Designing a nanobody against a Bacteroidota thiamine-binding protein

The surface covered by the binder runs along a helix, through a short loop and onto the neighbouring strands, mixing charged side chains with aromatic and backbone atoms. It belongs to a thiamine-binding protein domain-containing protein from Bacteroidota, and the sequence used may be just one domain. All structures and binding effects described here come from computer prediction, not from experiment.

Target: MEKQVTAEMSFFPVQTGDYKSEINKAIEIIRGFNLEYKIGLLSTTVRGDQTLIFKMVYKVFSSMDEQCKFVLSVKYSNLPL

Starting nanobody: QVQLQESGGGLVQAGDSLRLSCTTSGSISRFKAVGWFRQAPGEEREFGASIFSSGKINYADSVKGRFTISRDNAKNTVYLQMNSLKAEDTAVYYCAAERARSPSPFTTTLYWGQGTQVTVSS

Predicted starting complex, target first:
Amino acid sequence: MEKQVTAEMSFFPVQTGDYKSEINKAIEIIRGFNLEYKIGLLSTTVRGDQTLIFKMVYKVFSSMDEQCKFVLSVKYSNLPL
Amino acid sequence: QVQLQESGGGLVQAGDSLRLSCTTSGSISRFKAVGWFRQAPGEEREFGASIFSSGKINYADSVKGRFTISRDNAKNTVYLQMNSLKAEDTAVYYCAAERARSPSPFTTTLYWGQGTQVTVSS
């Protein structure tokens, strides 16, 4: 009965000289959810329960909003595996 | 099976120090990263600190400068030294680990310990 969602996320810090640190913070937020993830070269893919996926994306945005300016790009899919 | 056991929690006063330990079942070399998350009552679980097999270390801004994560491979243990504790550090502290080799080439997840309570009274 759980709805499964996949999110492909790219986090782009801007106006900072320490962009790798900001990316690492965003990744650690993602890792702390009870979701399956894969950290790739250009993006992080996350899959799991629909409610938890959207909660995770909100948490990444709201937490990083306190840290730096950024662009967060997200693609969502409801395709079955 | 992966098992993580936290210890070292307790009740302390603001300004005190505590050292948490996370002991892994079997060799710690199986893990790409081991770290600490915490959850205060009524709040979501929050990242604290992590240490990677490469030696890379990440801290949340809220603990940076006060907490130090370290690893002892011979004891299969990761430590969190918590100094200058504040009331807002009160939480259940969870050890979490990411395996170095994922059985799935496309997904992984963290393994979690049971948690240890840290209470900081003012």

Residues are numbered sequentially along each chain, rather than by an antibody scheme. Every substitution is in the nanobody, and each step is compared with the parent, the best design up to that point. The first parent has no reliably predicted binding position.

Step 1. Lys32Arg in CDR1, Phe52Tyr in CDR2 and Phe106Trp in CDR3 give a design that scores above the start and becomes the parent. The hydroxyl added at position 52 offers polar bonding that phenylalanine cannot, and Tyr52 hydrogen-bonds to Glu28 and Arg31 on the target helix. Trp106 only grazes target Lys38, while Arg32 sits near the like charge of target Arg31. Tyr52 is a plausible source of the gain, but its effect is not isolated.

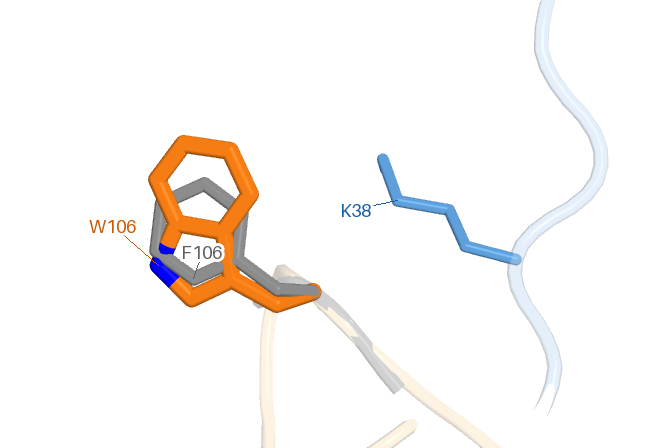
Phe106Trp beside target Lys38, with the old side chain in gray, the new one in orange and the target in blue. Here and below, any dashes link polar atoms that lie close in one sampled model; some don't hold up in repeat predictions, and the text doesn't count them.

Step 2. With Pro105Gly, Thr108Ser and Thr109Trp in CDR3, the modelled interface improves greatly, and all three are kept. Gly105, like the proline, makes only light contact. Position 108 gives up packing and a backbone hydrogen bond with target Tyr37 to rest against Glu36, and position 109 moves its hydrogen bond from the backbone of target Leu35 to that of Arg31. Flexible glycine may let the loop settle differently.

Elsewhere, Arg32 gains a hydrogen bond to target Tyr37, Tyr52 packs against target Arg31, and Arg99 forms a salt bridge with target Glu36. Binder Phe47 and Ser50 lose contacts with target Glu28, and binder Asp61 loses a salt bridge with target Lys25.

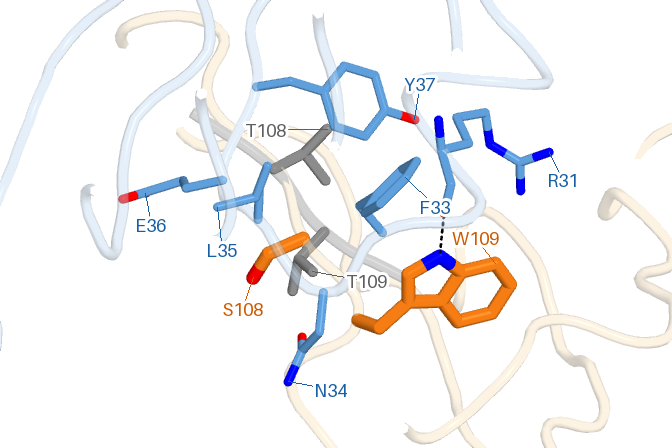
Thr108Ser and Thr109Trp with target Arg31 and the stretch from Phe33 to Tyr37.

Step 3. Lys56Arg and Asn58Tyr in CDR2, with Thr107Ile in CDR3, are expected to enhance affinity and are carried forward. Arg56 forms a salt bridge with target Glu28, which the lysine hardly reached. Tyr58 loses the asparagine's hydrogen bond to Glu28 but still lies against it. Ile107 keeps the threonine's packing and backbone-to-backbone hydrogen bond with target Tyr37, and its nonpolar side chain may suit that aromatic neighbour better.

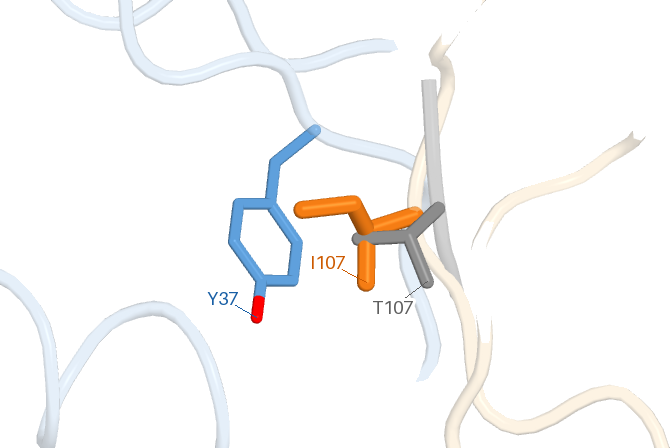
Thr107Ile next to target Tyr37.

Step 4. Arg32Tyr, Tyr52Phe and Trp106Phe score far below the parent, which stays. The variant has no dependable placement, so we reason from what is removed. In the parent, Arg32 bonds to target Tyr37, Tyr52 bonds to target Glu28 and Arg31, and Trp106 now spreads across target Glu36, Tyr37, Lys38, Thr45 and Arg47. Losing the hydroxyl at 52, the arginine or the larger ring could each contribute.

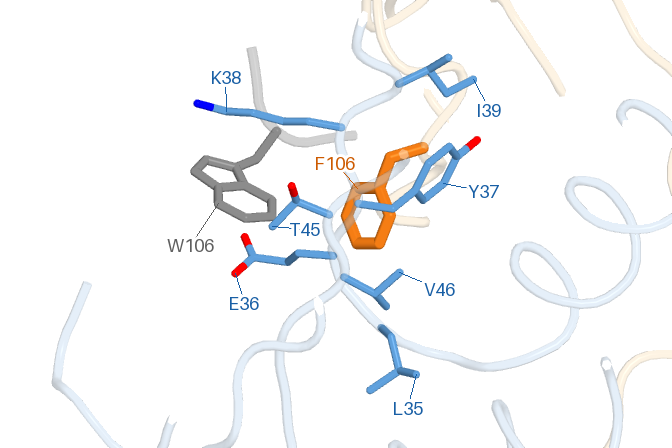
Trp106Phe overlaid on the parent's pose, with target Leu35 to Ile39, Thr45 and Val46.

Step 5. The modelled interaction gets stronger with Arg99Gln and Ser102Arg in CDR3, and this design becomes the parent. Neither position holds a steady contact with the target before or after, as the earlier Arg99 salt bridge has already lapsed. The contacts do not explain the gain.

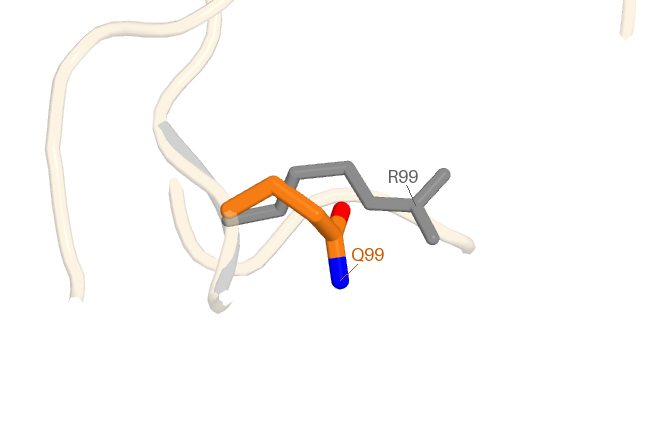
Arg99Gln, with no target residue near enough to be drawn.

Step 6. Arg32Leu with Trp106Gln is expected to reduce affinity sharply, and the parent is retained. The prediction no longer settles on a binding position. Leucine cannot supply the arginine's hydrogen bond to target Tyr37, and glutamine lacks the broad, flat face that tryptophan lays on the target strands. Either loss could be responsible.

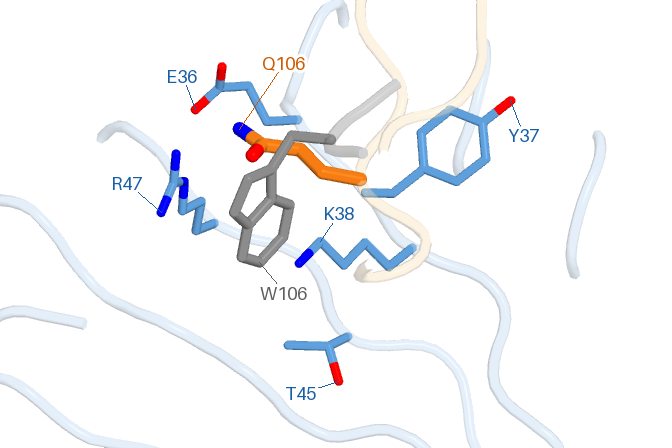
Trp106Gln overlaid on the parent's pose, with target Glu36, Tyr37, Lys38, Thr45 and Arg47.

Step 7. Under Arg32Tyr, Tyr58Ile and Ser108Ala, the modelled interface deteriorates severely, so none is kept. Ile58 and Ala108 preserve the packing on target Glu28 and Glu36, respectively. Tyr32, however, loses the bond to target Tyr37 and merely brushes Arg31. Binder Ser50 also loses its hydrogen bond to target Arg31, while binder Trp112 gains packing on target Asn34. Removing the like-charge pair brings no net benefit, perhaps because the polar bonds around it are worth more.

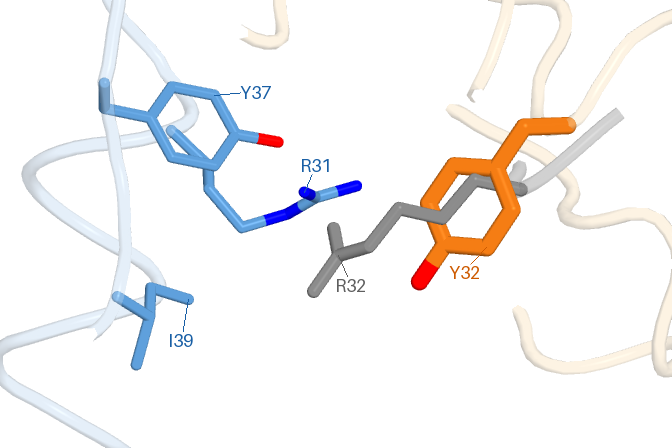
Arg32Tyr among target Arg31, Tyr37 and Ile39.

Step 8. Tyr58Ile, Trp106Leu and Ile107Trp make the modelled interaction much weaker, and the parent stands. No trustworthy pose emerges. Ile58 could still reach target Glu28 in step 7, so suspicion leans toward CDR3: leucine offers less surface at 106, and a bulky ring at 107 might disturb the backbone pairing with target Tyr37.

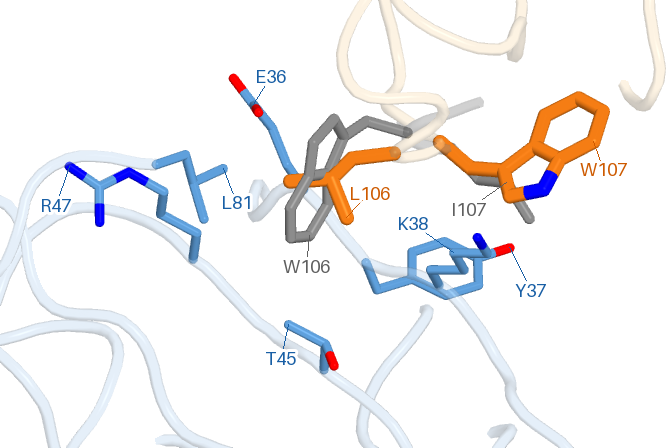
Trp106Leu and Ile107Trp with target Glu36 to Lys38, Thr45, Arg47 and Leu81.

Step 9. The variant with Ala33Gly, Tyr58His and Ser104Ala scores below the parent and is set aside. Gly33 loses a faint contact with target Arg31. His58 still rests on target Glu28, and Ala104 keeps the backbone hydrogen bond to target Lys38, which needs no serine hydroxyl. Such small contact changes leave the decline largely unexplained.

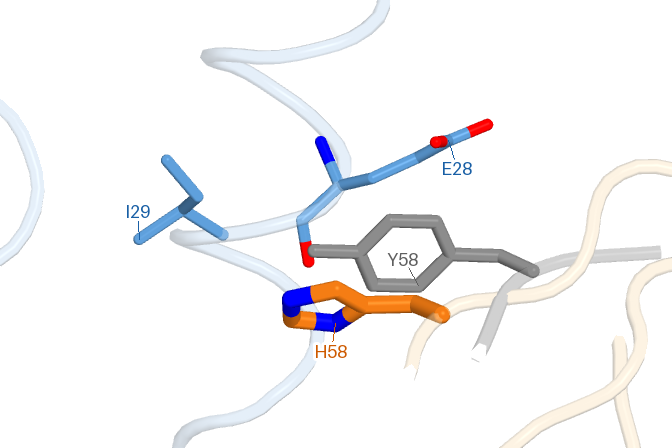
Tyr58His beside target Glu28 and Ile29.

Step 10. Tyr58Phe, Gly105Asp and Trp106Gly are expected to reduce affinity greatly and are discarded. Gly106, with no side chain, only skims target Tyr37 and Lys38, and Asp105 makes little contact with Lys38 despite their opposite charges. The nanobody shifts, taking position 58 from target Glu28 to Asn24. Binder Phe47 moves from target Gly32 to Glu28, binder Phe37 takes its place, and Ser50 bonds to target Glu28 instead of Arg31. Arg32 loses target Tyr37. This suggests that the tryptophan helps fix the whole orientation.

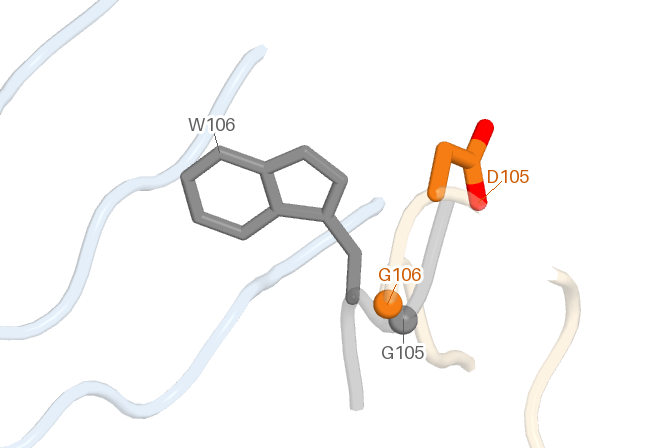
Trp106Gly and Gly105Asp with the parent laid onto the variant's pose, and no target residue near enough to be drawn.

Step 11. Combining Trp106Asn, Ile107Met and Trp109Ala, we see the modelled interface deteriorate markedly, and the parent is unchanged. Asn106 packs against target Lys38 alone. Met107 lies on target Glu36 and Tyr37 without the backbone pairing, and Ala109 loses the bond to the backbone of target Arg31. The nanobody shifts much as in step 10, again breaking the hydrogen bonds of Arg32 and Ser50. The CDR3 contacts therefore seem to support those made by the other loops.

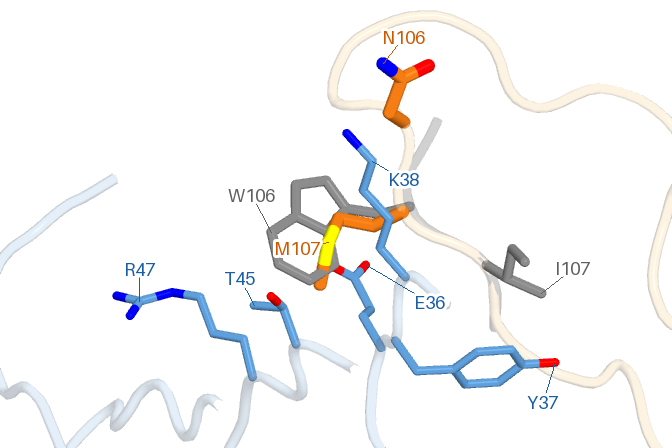
Ile107Met and Trp106Asn with target Glu36, Tyr37, Lys38, Thr45 and Arg47.

Step 12. Tyr58Asp, Ser104Thr and Trp106Phe score far below the parent and are not adopted. Thr104 keeps the backbone bond to target Lys38, and Phe106 touches the same target residues as tryptophan. Asp58 gains a salt bridge with target Arg31 but places a negative charge against target Glu28. That repulsion is a likely cost, although the smaller ring at 106 may also pack less well.

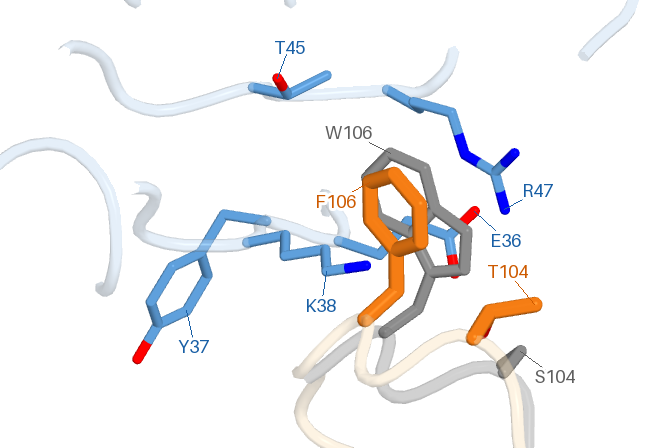
Trp106Phe and Ser104Thr with target Glu36, Tyr37, Lys38, Thr45 and Arg47.

Step 13. With Tyr52Ser, Ile107Phe and Trp109Asn, the modelled interaction gets far weaker, so the parent remains. The variant cannot be placed with confidence. Serine keeps a hydroxyl but probably lacks the reach of Tyr52 toward target Glu28 and Arg31. The other substitutions put at risk the backbone bonds to target Tyr37 and Arg31.

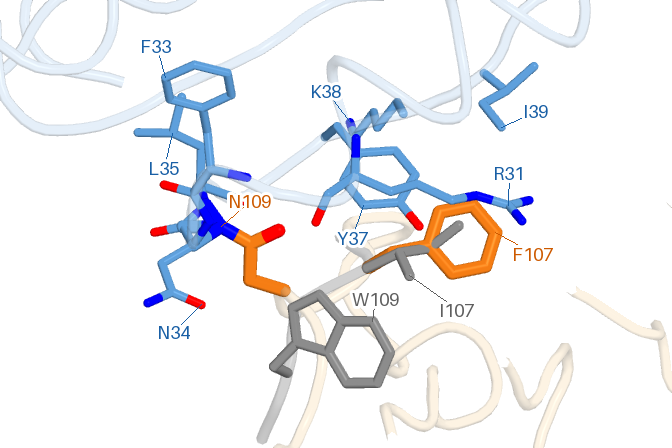
Ile107Phe and Trp109Asn with target Arg31, Phe33 to Leu35, and Tyr37 to Ile39.

Step 14. For Arg32Trp with Trp109Tyr, a large reduction in affinity is expected, and neither is kept. Trp32 sits loosely by target Tyr37 and Ile39 without the arginine's hydrogen bond. Tyr109 packs on target Asn34 and Leu35 but no longer bonds to the backbone of Arg31, and Tyr52 also loses its bond to that residue. Aromatic bulk appears to be a poor replacement for well-placed hydrogen bonds.

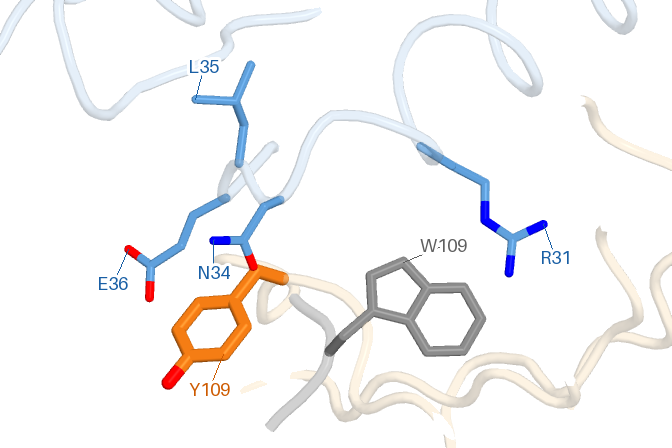
Trp109Tyr with target Arg31, Asn34, Leu35 and Glu36.

Step 15. Arg32Asp, Ser50Thr and Trp106Leu yield a design that scores far below the parent and is dropped. Its position on the target is unresolved. Aspartate might be thought to attract target Arg31, but it is much shorter than the arginine that reaches Tyr37. Threonine adds a methyl where Ser50 bonds to target Arg31, and leucine again replaces the broad ring at 106. Charge reversal does not rescue this combination.

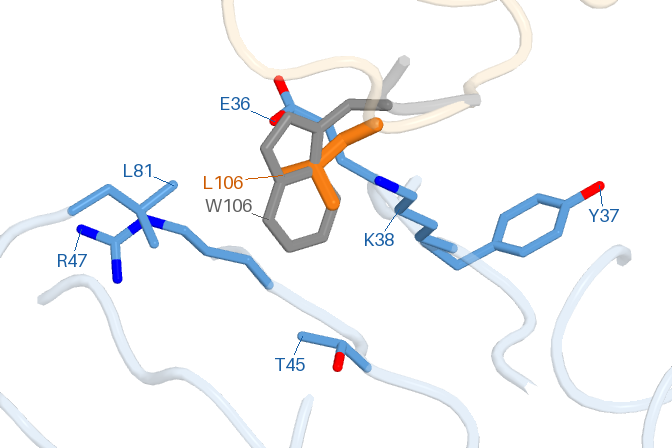
Trp106Leu with target Glu36 to Lys38, Thr45, Arg47 and Leu81.

Step 16. After Tyr58Gln, Trp106Phe and Trp109Ala, the modelled interface deteriorates drastically, leaving the parent in place. No credible arrangement is predicted. The variant gives up the ring against target Glu28, shrinks the one on the target strands, and removes the tryptophan that bonds to the backbone of target Arg31. Since Phe106 held its contacts in step 12, it may not be the sole cause.

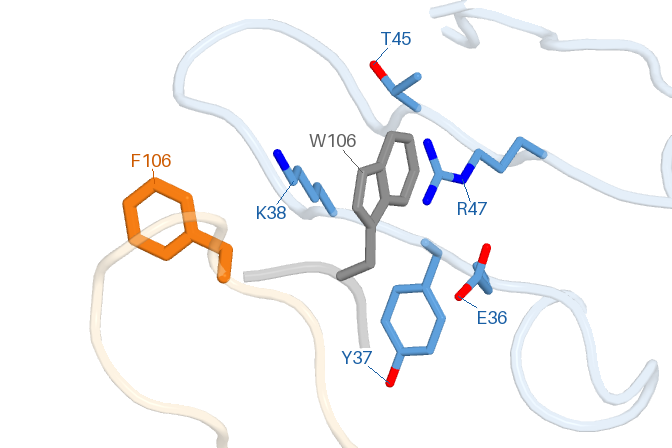
Trp106Phe overlaid on the parent's pose, with target Glu36, Tyr37, Lys38, Thr45 and Arg47.

The best design is the product of step 5, carrying the substitutions of steps 1, 2, 3 and 5. It scores far above the start, and its interface is predicted with confidence.

Final nanobody: QVQLQESGGGLVQAGDSLRLSCTTSGSISRFRAVGWFRQAPGEEREFGASIYSSGRIYYADSVKGRFTISRDNAKNTVYLQMNSLKAEDTAVYYCAAEQARRPSGWISWLYWGQGTQVTVSS

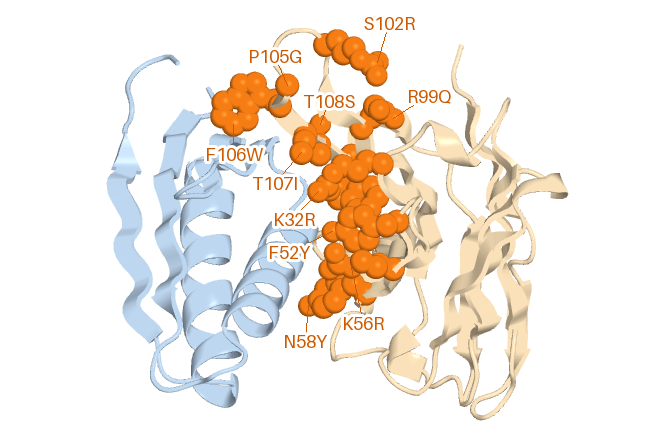
The final complex, with the target in pale blue, the nanobody in pale orange and the side chains that differ from the start as orange spheres.

What does this target want? On its strands, the predictions favor a broad aromatic side chain, Trp106, covering Glu36, Tyr37, Lys38, Thr45 and Arg47. Beside it they favor a compact hydrophobic Ile107, whose backbone pairs with target Tyr37, and small residues at 104, 105 and 108. On the helix they favor rings that can also hydrogen-bond: Tyr52 at target Glu28 and Arg31, Trp109 at the Arg31 backbone, and Tyr58 lying against Glu28.

Long or charged side chains complete the modelled interface. Binder Arg32 bonds to target Tyr37, and its closeness to target Arg31 may be offset by binder Glu98, which forms a salt bridge with that arginine and also bonds to Tyr37. Binder Ser50 bonds to target Arg31, Arg101 pairs with target Glu36, and in the framework Glu44 pairs with target Lys55 while Phe47 rests on target Gly32. The Arg56 salt bridge of step 3 is not among the final contacts.

The predictions disfavor shrinking Trp106, Trp109 or Tyr52, replacing Arg32, putting a ring at 107, and placing an acid at 58 beside target Glu28. Because every step changes several residues, these are patterns across combinations, and no single substitution's effect is established.